The target is a DUF7848 domain-containing protein from Streptomyces.

Target sequence: MAHTIRHAPEGGITYEVICAAYRCGAESGPQDEQEAAQDWALRHTGRTGHDLFRRVFTDHARVTRTAEPSHDPNPVGRDGGGG

Starting nanobody, numbered sequentially along its chain: QVQLVESGGGLVQAGGSLRLSCAASGNISRINDAGWYRQTPGSQRELVATIFLNTRYGAGNTNYVDSVKGRFTISGDNAKNTVYLQMSSLKPEDTAVYYCNLDILLASKNRLYDYWGQGTQVTVSS

The two are predicted to dock like this:
Amino acid sequence: MAHTIRHAPEGGITYEVICAAYRCGAESGPQDEQEAAQDWALRHTGRTGHDLFRRVFTDHARVTRTAEPSHDPNPVGRDGGGG
Amino acid sequence: QVQLVESGGGLVQAGGSLRLSCAASGNISRINDAGWYRQTPGSQRELVATIFLNTRYGAGNTNYVDSVKGRFTISGDNAKNTVYLQMSSLKPEDTAVYYCNLDILLASKNRLYDYWGQGTQVTVSS
């Protein structure tokens, strides 16, 4: 039995930023839109002058069992999926 | 949908104290960050104090403009969806309209939005 792994769009994608300034540690938390995380970072810089952020992107994958190996190669590595 | 209600302003003698409140109503998940700003006529709005309630080091990381350090304290209470500015040892120079600015995570959307209060007047008499 072969298995495949694909992006699972039903889980969505989240975007978060974390201030990397020494001893700050402030975070946006997970956002459903990249612009919301970016806007938070801009407001944080305006309030603090801190200008370096770690960005975190999170998605989901699904593994399915197949009856026969797919003829299409590399489902995880192909274009499409990714959100 | 989200409304901010600022309260606690007014007239006070120099050396006195006031506590400003900024309460968020609506279907919110949390206040993520907050700031208090102040403005006098003819001047730009000045940041007074900020608090970051969502940090890796725990809640309550705060910053203040130098002119209010040791006299003002910002705090937040997510159980009440409210941010406070405790102002002590007030000076005539603290006379201004005070505005709260909140970054709020809505309960119905996983997205931060920022909101501004309409302002509350603080007047410190000599």
């Amino acid at each position: 039995m072969a298995h495949t792994i694909r992006h699972a769009p039903e889980g969505g994608i989240t975007y978060e930023v974390i201030c990397a300034a020494y001893r700050c540690g402030a975070e946006s938390g997970p956002q459903d839109e990249q612009e919301a995380a970016q806007d938070w970072a801009l407001r944080h810089t305006g309030r603090t002058g801190h200008d370096l952020f770690r960005r975190v992107f999170t998605d989901h994958a699904r593994v399915t069992r197949t009856a026969e190996p797919s003829h299409d190669p590399n489902p995880v590595g192909r274009d499409g999926g990714g959100g | 949908q989200v409304q901010l209600v600022e309260s606690g302003g007014g007239l006070v003698q120099a050396g006195g104290s006031l506590r400003l409140s900024c309460a968020a109503s609506g279907n919110i998940s949390r206040i993520n960050d907050a700031g208090w700003y102040r403005q006098t006529p003819g001047s730009q709005r000045e940041l007074v104090a900020t608090i970051f309630l969502n940090t890796r080091y725990g809640a309550g990381n705060t910053n203040y403009v130098d002119s209010v350090k040791g006299r003002f304290t910002i705090s937040g209470d997510n159980a009440k969806n409210t941010v406070y500015l405790q102002m002590s040892s007030l000076k005539p120079e603290d006379t201004a309209v005070y505005y709260c600015n909140l970054d709020i995570l809505l309960a119905s959307k996983n997205r931060l939005y920022d909101y501004w209060g309409q302002g509350t007047q603080v007047t410190v008499s000599s």

All structures and changes in binding described here are computed predictions, and none is a measurement.

The first step is L105->E, in the binder's CDR3, where the leucine only grazes target Q31. The variant ranks level with the starting design. The glutamate makes a hydrogen bond to Q31, and among other shifts binder N110 loses its bond to the backbone of target P30. The new bond probably does little more than replace one with water, and the starting design remains the current lead.

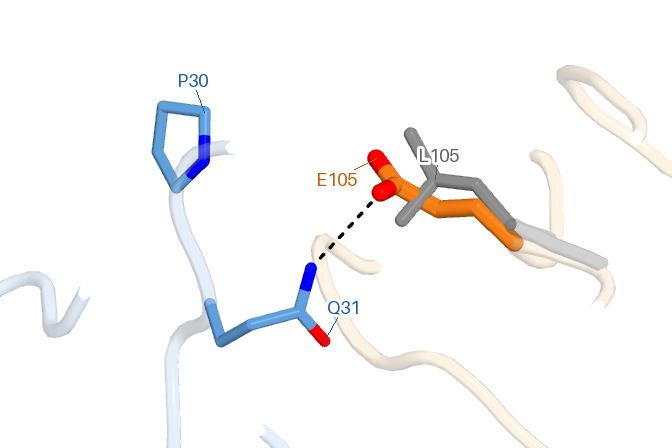
The L105->E site beside target P30 and Q31, with the old side chain in gray, the new one in orange and the target's residues in blue. Throughout, dashed lines are the polar contacts of just the one model drawn; the description keeps to bonds found in a majority of the models.

K109->R alters a CDR3 lysine that has no lasting contact with the target. Predicted binding is essentially unchanged, and the mutation is not kept. Arginine does reach target E33 to form a salt bridge, but the attraction may be offset by the cost of ordering and desolvating a long, flexible side chain.

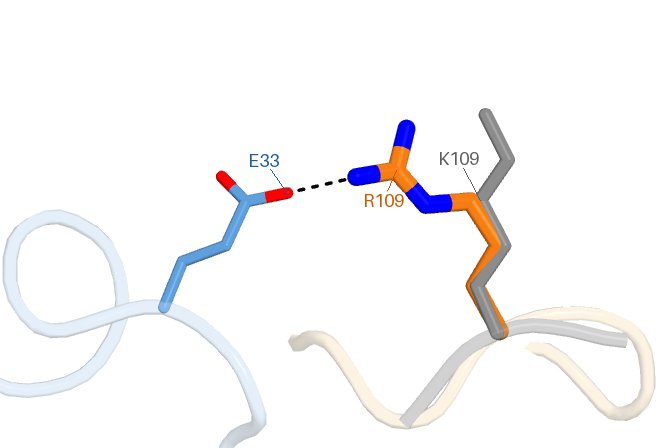
K109->R, shown with target E33.

N110->D changes a CDR3 asparagine that lies against target D32, hydrogen-bonding to it through both backbone and side chain, and also bonds to the backbone of target P30. The variant is a poorer predicted binder and is set aside. Aspartate keeps the packing and the backbone pairing with D32 but loses the other bonds. It lacks the amide's hydrogen-bond donor and puts a negative charge beside an acidic residue, and either could account for the decline.

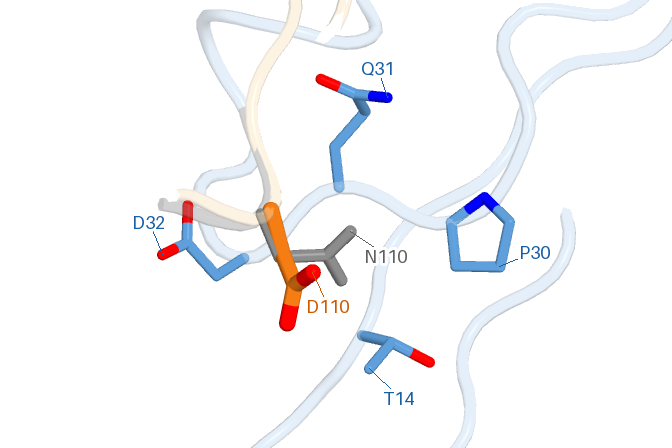
N110->D among target T14, P30, Q31 and D32.

D103->E lengthens a CDR3 aspartate that rests on target R43 and forms salt bridges with R43 and R47, on one face of a helix. It scores below the current lead. Glutamate preserves these bridges and adds packing against R47, but binder D114 loses its hold on R43, and binder R111 stops packing against target E33. The extra methylene seems to be accommodated at the expense of other CDR3 contacts, so aspartate stays.

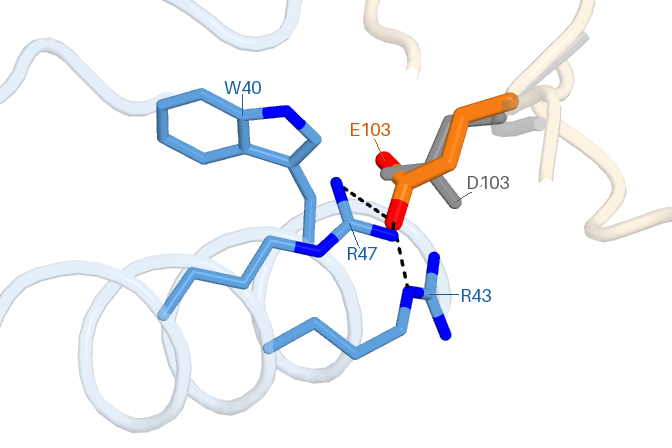
D103->E with target W40, R43 and R47.

The next step, L112->I, moves the branch point of a CDR3 leucine that nestles against target S28, Q31 and W40 while its backbone bonds to Q31. The ranking holds steady. Isoleucine reproduces the same contacts, which suggests that the site accepts either shape of an aliphatic group this size. The current lead keeps its leucine.

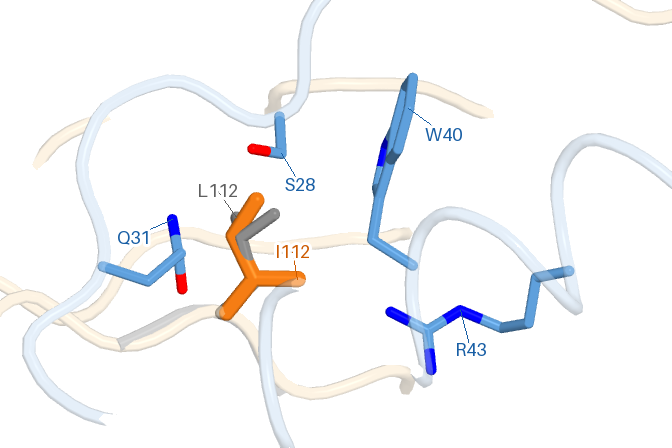
L112->I amid target S28, Q31, W40 and R43.

R111->F puts an aromatic ring in place of a CDR3 arginine that lies along target E33 and A36 and pairs its charge with E33. The variant scores on a par with the current lead and is not adopted. Phenylalanine covers the same residues without the salt bridge, with small contact shifts elsewhere. As at binder position 109, an ion pair with target E33 appears to be worth little.

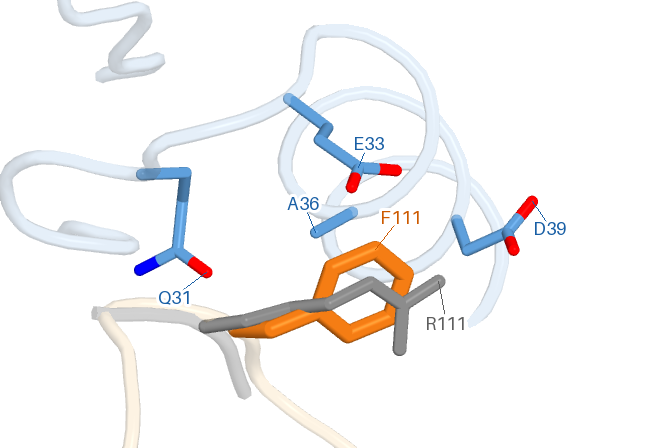
R111->F near target Q31, E33, A36 and D39.

N110->F returns to the binder asparagine that hydrogen-bonds to target P30 and D32. This design ranks lower and is dropped. The ring touches target T14, P30 and D32, and the backbone pairing survives, but the side-chain hydrogen bonds disappear, as they do with aspartate. Because the P30 bond also vanishes in L105->E and R111->F without a net penalty, the side-chain bond to D32 is the likelier source of asparagine's advantage.

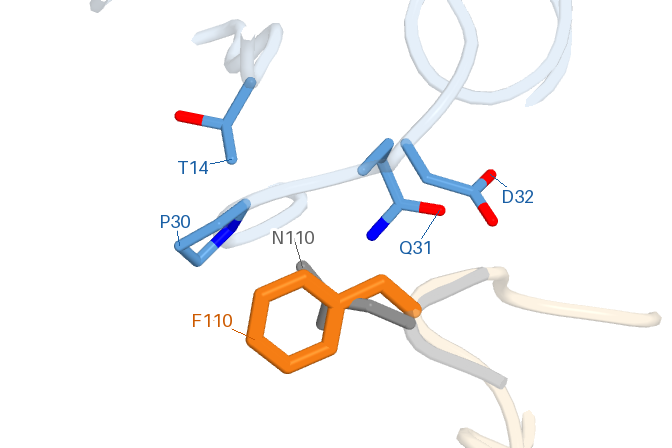
N110->F with target T14, P30, Q31 and D32.

L112->E introduces a charge where the binder's leucine meets target S28, Q31 and W40. The result is a far poorer predicted binder, and it is discarded. The complex cannot be modelled reliably, so no new contacts can be assigned. A plausible cause is the cost of stripping water from a carboxylate to seat it against the tryptophan.

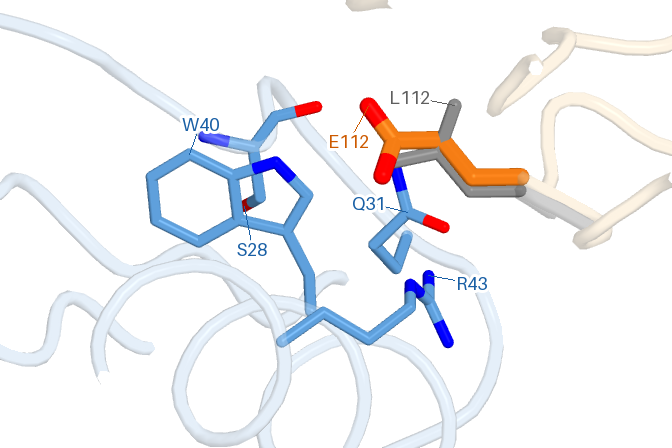
L112->E laid onto the earlier design's pose, with target S28, Q31, W40 and R43.

L112->S replaces the same leucine, in its niche by target W40, with a small polar residue. It scores below the current lead, and leucine is retained. Serine keeps the backbone bond to target Q31 and adds one from its hydroxyl, but the packing against S28, Q31 and W40 is gone. Binder D33 and L47 also lose packing against the target helix. An added hydrogen bond apparently cannot repay the missing nonpolar surface.

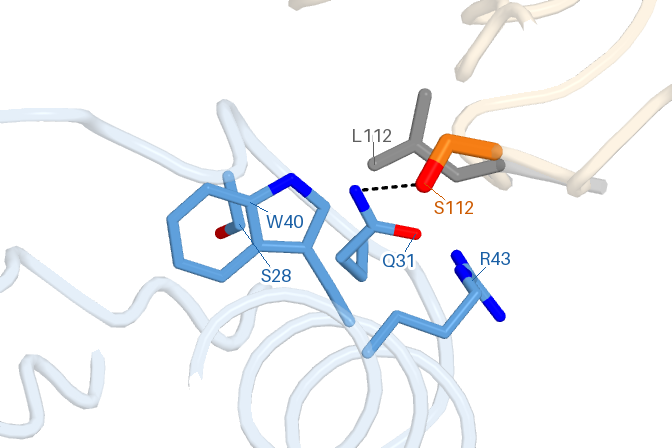
L112->S beside target S28, Q31, W40 and R43.

D114->E extends a CDR3 aspartate that leans on target R43 and forms a salt bridge with it. The variant ranks higher and becomes the current lead, so E114 is carried forward. The glutamate still lies against R43, yet the salt bridge is absent and nothing new appears. The modelled contacts do not explain this gain.

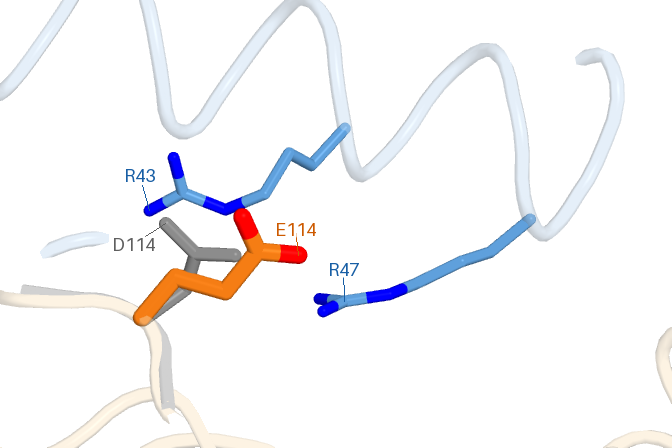
D114->E with target R43 and R47.

In CDR2, Y57->F removes the hydroxyl from a tyrosine that covers target loop residues R23, C24 and G25. Predicted binding stays about where it is, and the tyrosine remains. Phenylalanine covers the same stretch, so the ring probably supplies what matters here.

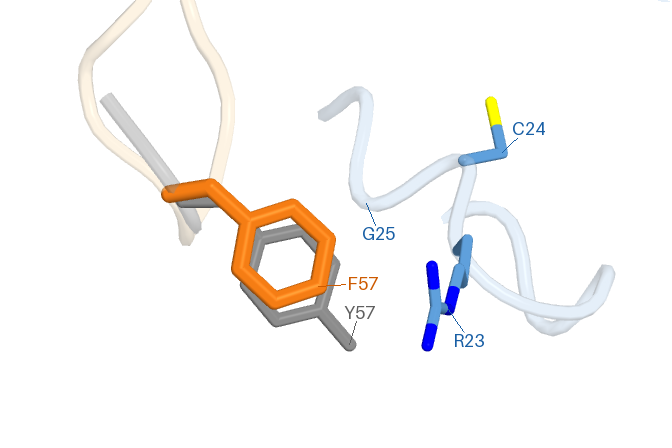
Y57->F against target R23, C24 and G25.

D33->E lengthens the binder's CDR1 aspartate, which both touches and hydrogen-bonds to target W40. The design ranks far lower and is abandoned. Its contacts look richer: glutamate bonds to target W40 and H44 and lies against R47 in a salt bridge, while binder F52 trades contact with R47 for target C24. The longer side chain may intrude on a closely fitted region, although the contacts alone do not account for so large a fall.

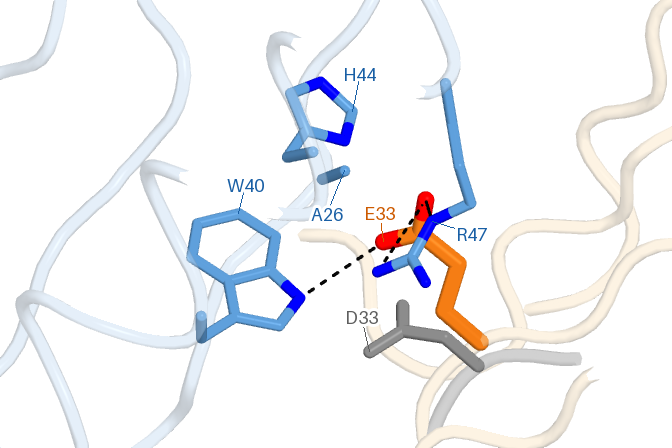
Binder D33->E among target A26, W40, H44 and R47.

With L112->Y, a large aromatic residue takes the place of the leucine adjoining target S28, Q31 and W40. This variant scores far below the current lead and is not kept. No dependable bound arrangement emerges. The ring is probably too bulky, and together with the isoleucine, glutamate and serine variants it points to a site that selects for both moderate size and nonpolar character.

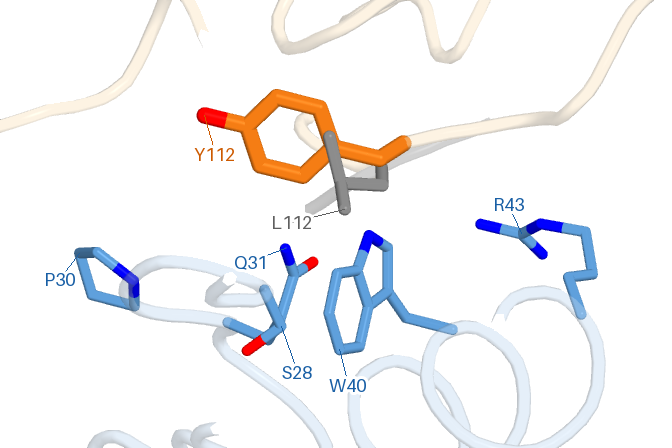
L112->Y with target S28, P30, Q31, W40 and R43.

T55->G removes the side chain of a CDR2 threonine that sits against target G25 and A26. The variant is a poorer predicted binder, so threonine stays. Glycine merely brushes target G25, A26 and E27. Binder R30 also loses its bond to the backbone of target S28, and binder F52 shifts from target R47 to C24. Lost packing and a more flexible loop are both reasonable explanations, since the flanking binder residues pair with the target's backbone.

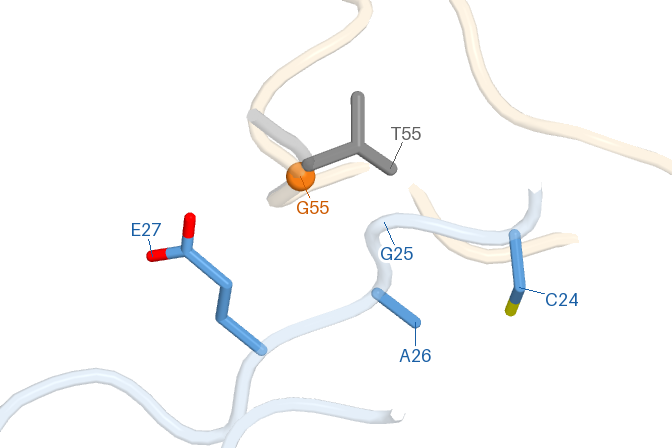
T55->G alongside target C24, G25, A26 and E27.

N54->Y alters the neighbouring CDR2 asparagine, which bonds to the backbone of target E27 through both its own backbone and its side chain. The two designs rank about equally, and the current lead stands. Tyrosine preserves the backbone pairing and exchanges the side-chain bond for packing along target E27, S28 and G29, in what looks like an even trade.

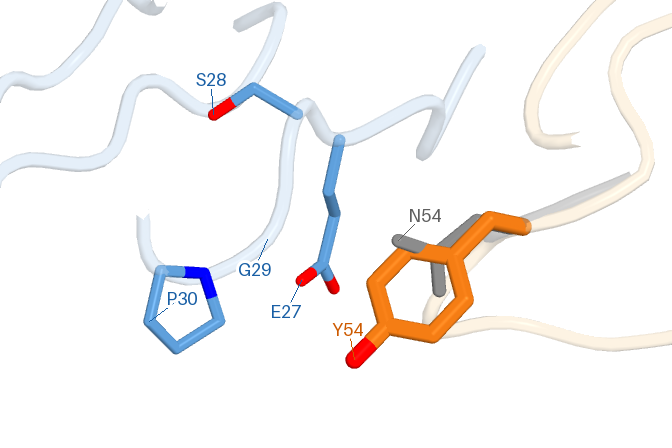
Binder N54->Y with target E27, S28, G29 and P30.

F52->Y adds a hydroxyl to the CDR2 ring that lies among target A26, H44, R47 and T48. This is a better predicted binder, and Y52 joins E114 in the current lead. Tyrosine packs against target A26, W40 and H44 and hydrogen-bonds to H44 and R47. Target R47 also gains a salt bridge with binder D33 and a bond to the backbone of binder N101, while giving up its bridge to binder D103, which replaces D33 in packing against W40. The benefit probably comes from placing a hydroxyl within reach of polar partners while keeping an aromatic contact.

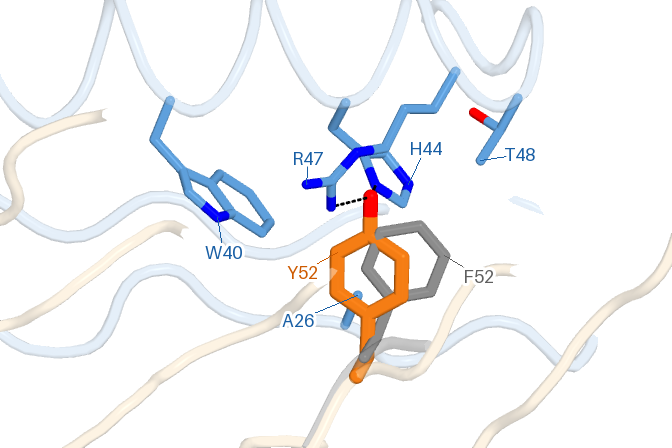
F52->Y among target A26, W40, H44, R47 and T48.

N32->I substitutes a branched hydrocarbon for the CDR1 asparagine whose side chain bonds to the backbone of target E27. It ranks far lower and is not carried forward. Isoleucine makes only glancing contact with target E27, S28 and W40. Farther off, the backbone bond from binder N101 to target R47 is lost, as is the bond from binder N110 to target P30. The amide likely acts as an anchor that a nonpolar group cannot replace.

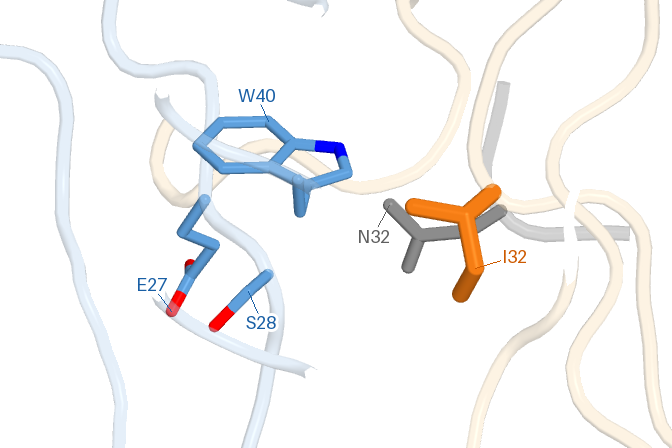
Binder N32->I near target E27, S28 and W40.

The best design overall is F52->Y/D114->E. It ranks far higher than the starting nanobody in predicted binding, and its interface is modelled with moderate confidence.

Final sequence: QVQLVESGGGLVQAGGSLRLSCAASGNISRINDAGWYRQTPGSQRELVATIYLNTRYGAGNTNYVDSVKGRFTISGDNAKNTVYLQMSSLKPEDTAVYYCNLDILLASKNRLYEYWGQGTQVTVSS

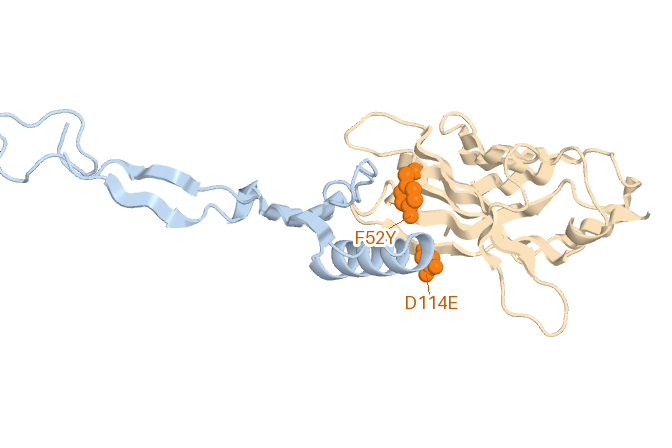
The whole final complex, with the target in pale blue, the binder in pale orange and the side chains of F52->Y/D114->E as orange spheres.

The predictions favor a binder that engages both the target helix bearing W40, R43, H44 and R47 and the loop from R23 to E33. Against the helix, they prefer tyrosine at binder position 52, where a ring can both pack and hydrogen-bond. The acidic residues need a length suited to each site: aspartate at binder positions 33 and 103, glutamate at 114. Between target W40 and the loop, binder position 112 calls for a medium aliphatic side chain, leucine or isoleucine.

Along the target loop, the favored binder residues are asparagines at 32 and 110 for their side-chain hydrogen bonds, and threonine at 55, between the backbone pairings made by 54 and 56. Binder positions 54, 57, 105, 109 and 111 each tolerate the one substitution tried, without benefit.

The predictions disfavor an acidic, small polar or bulky aromatic residue at 112, loss of the amide at 32 or 110, longer acids at 33 or 103, and glycine at 55. They also caution against adding salt bridges or hydrogen bonds for their own sake, since several variants gain such contacts and rank no higher, or even far lower.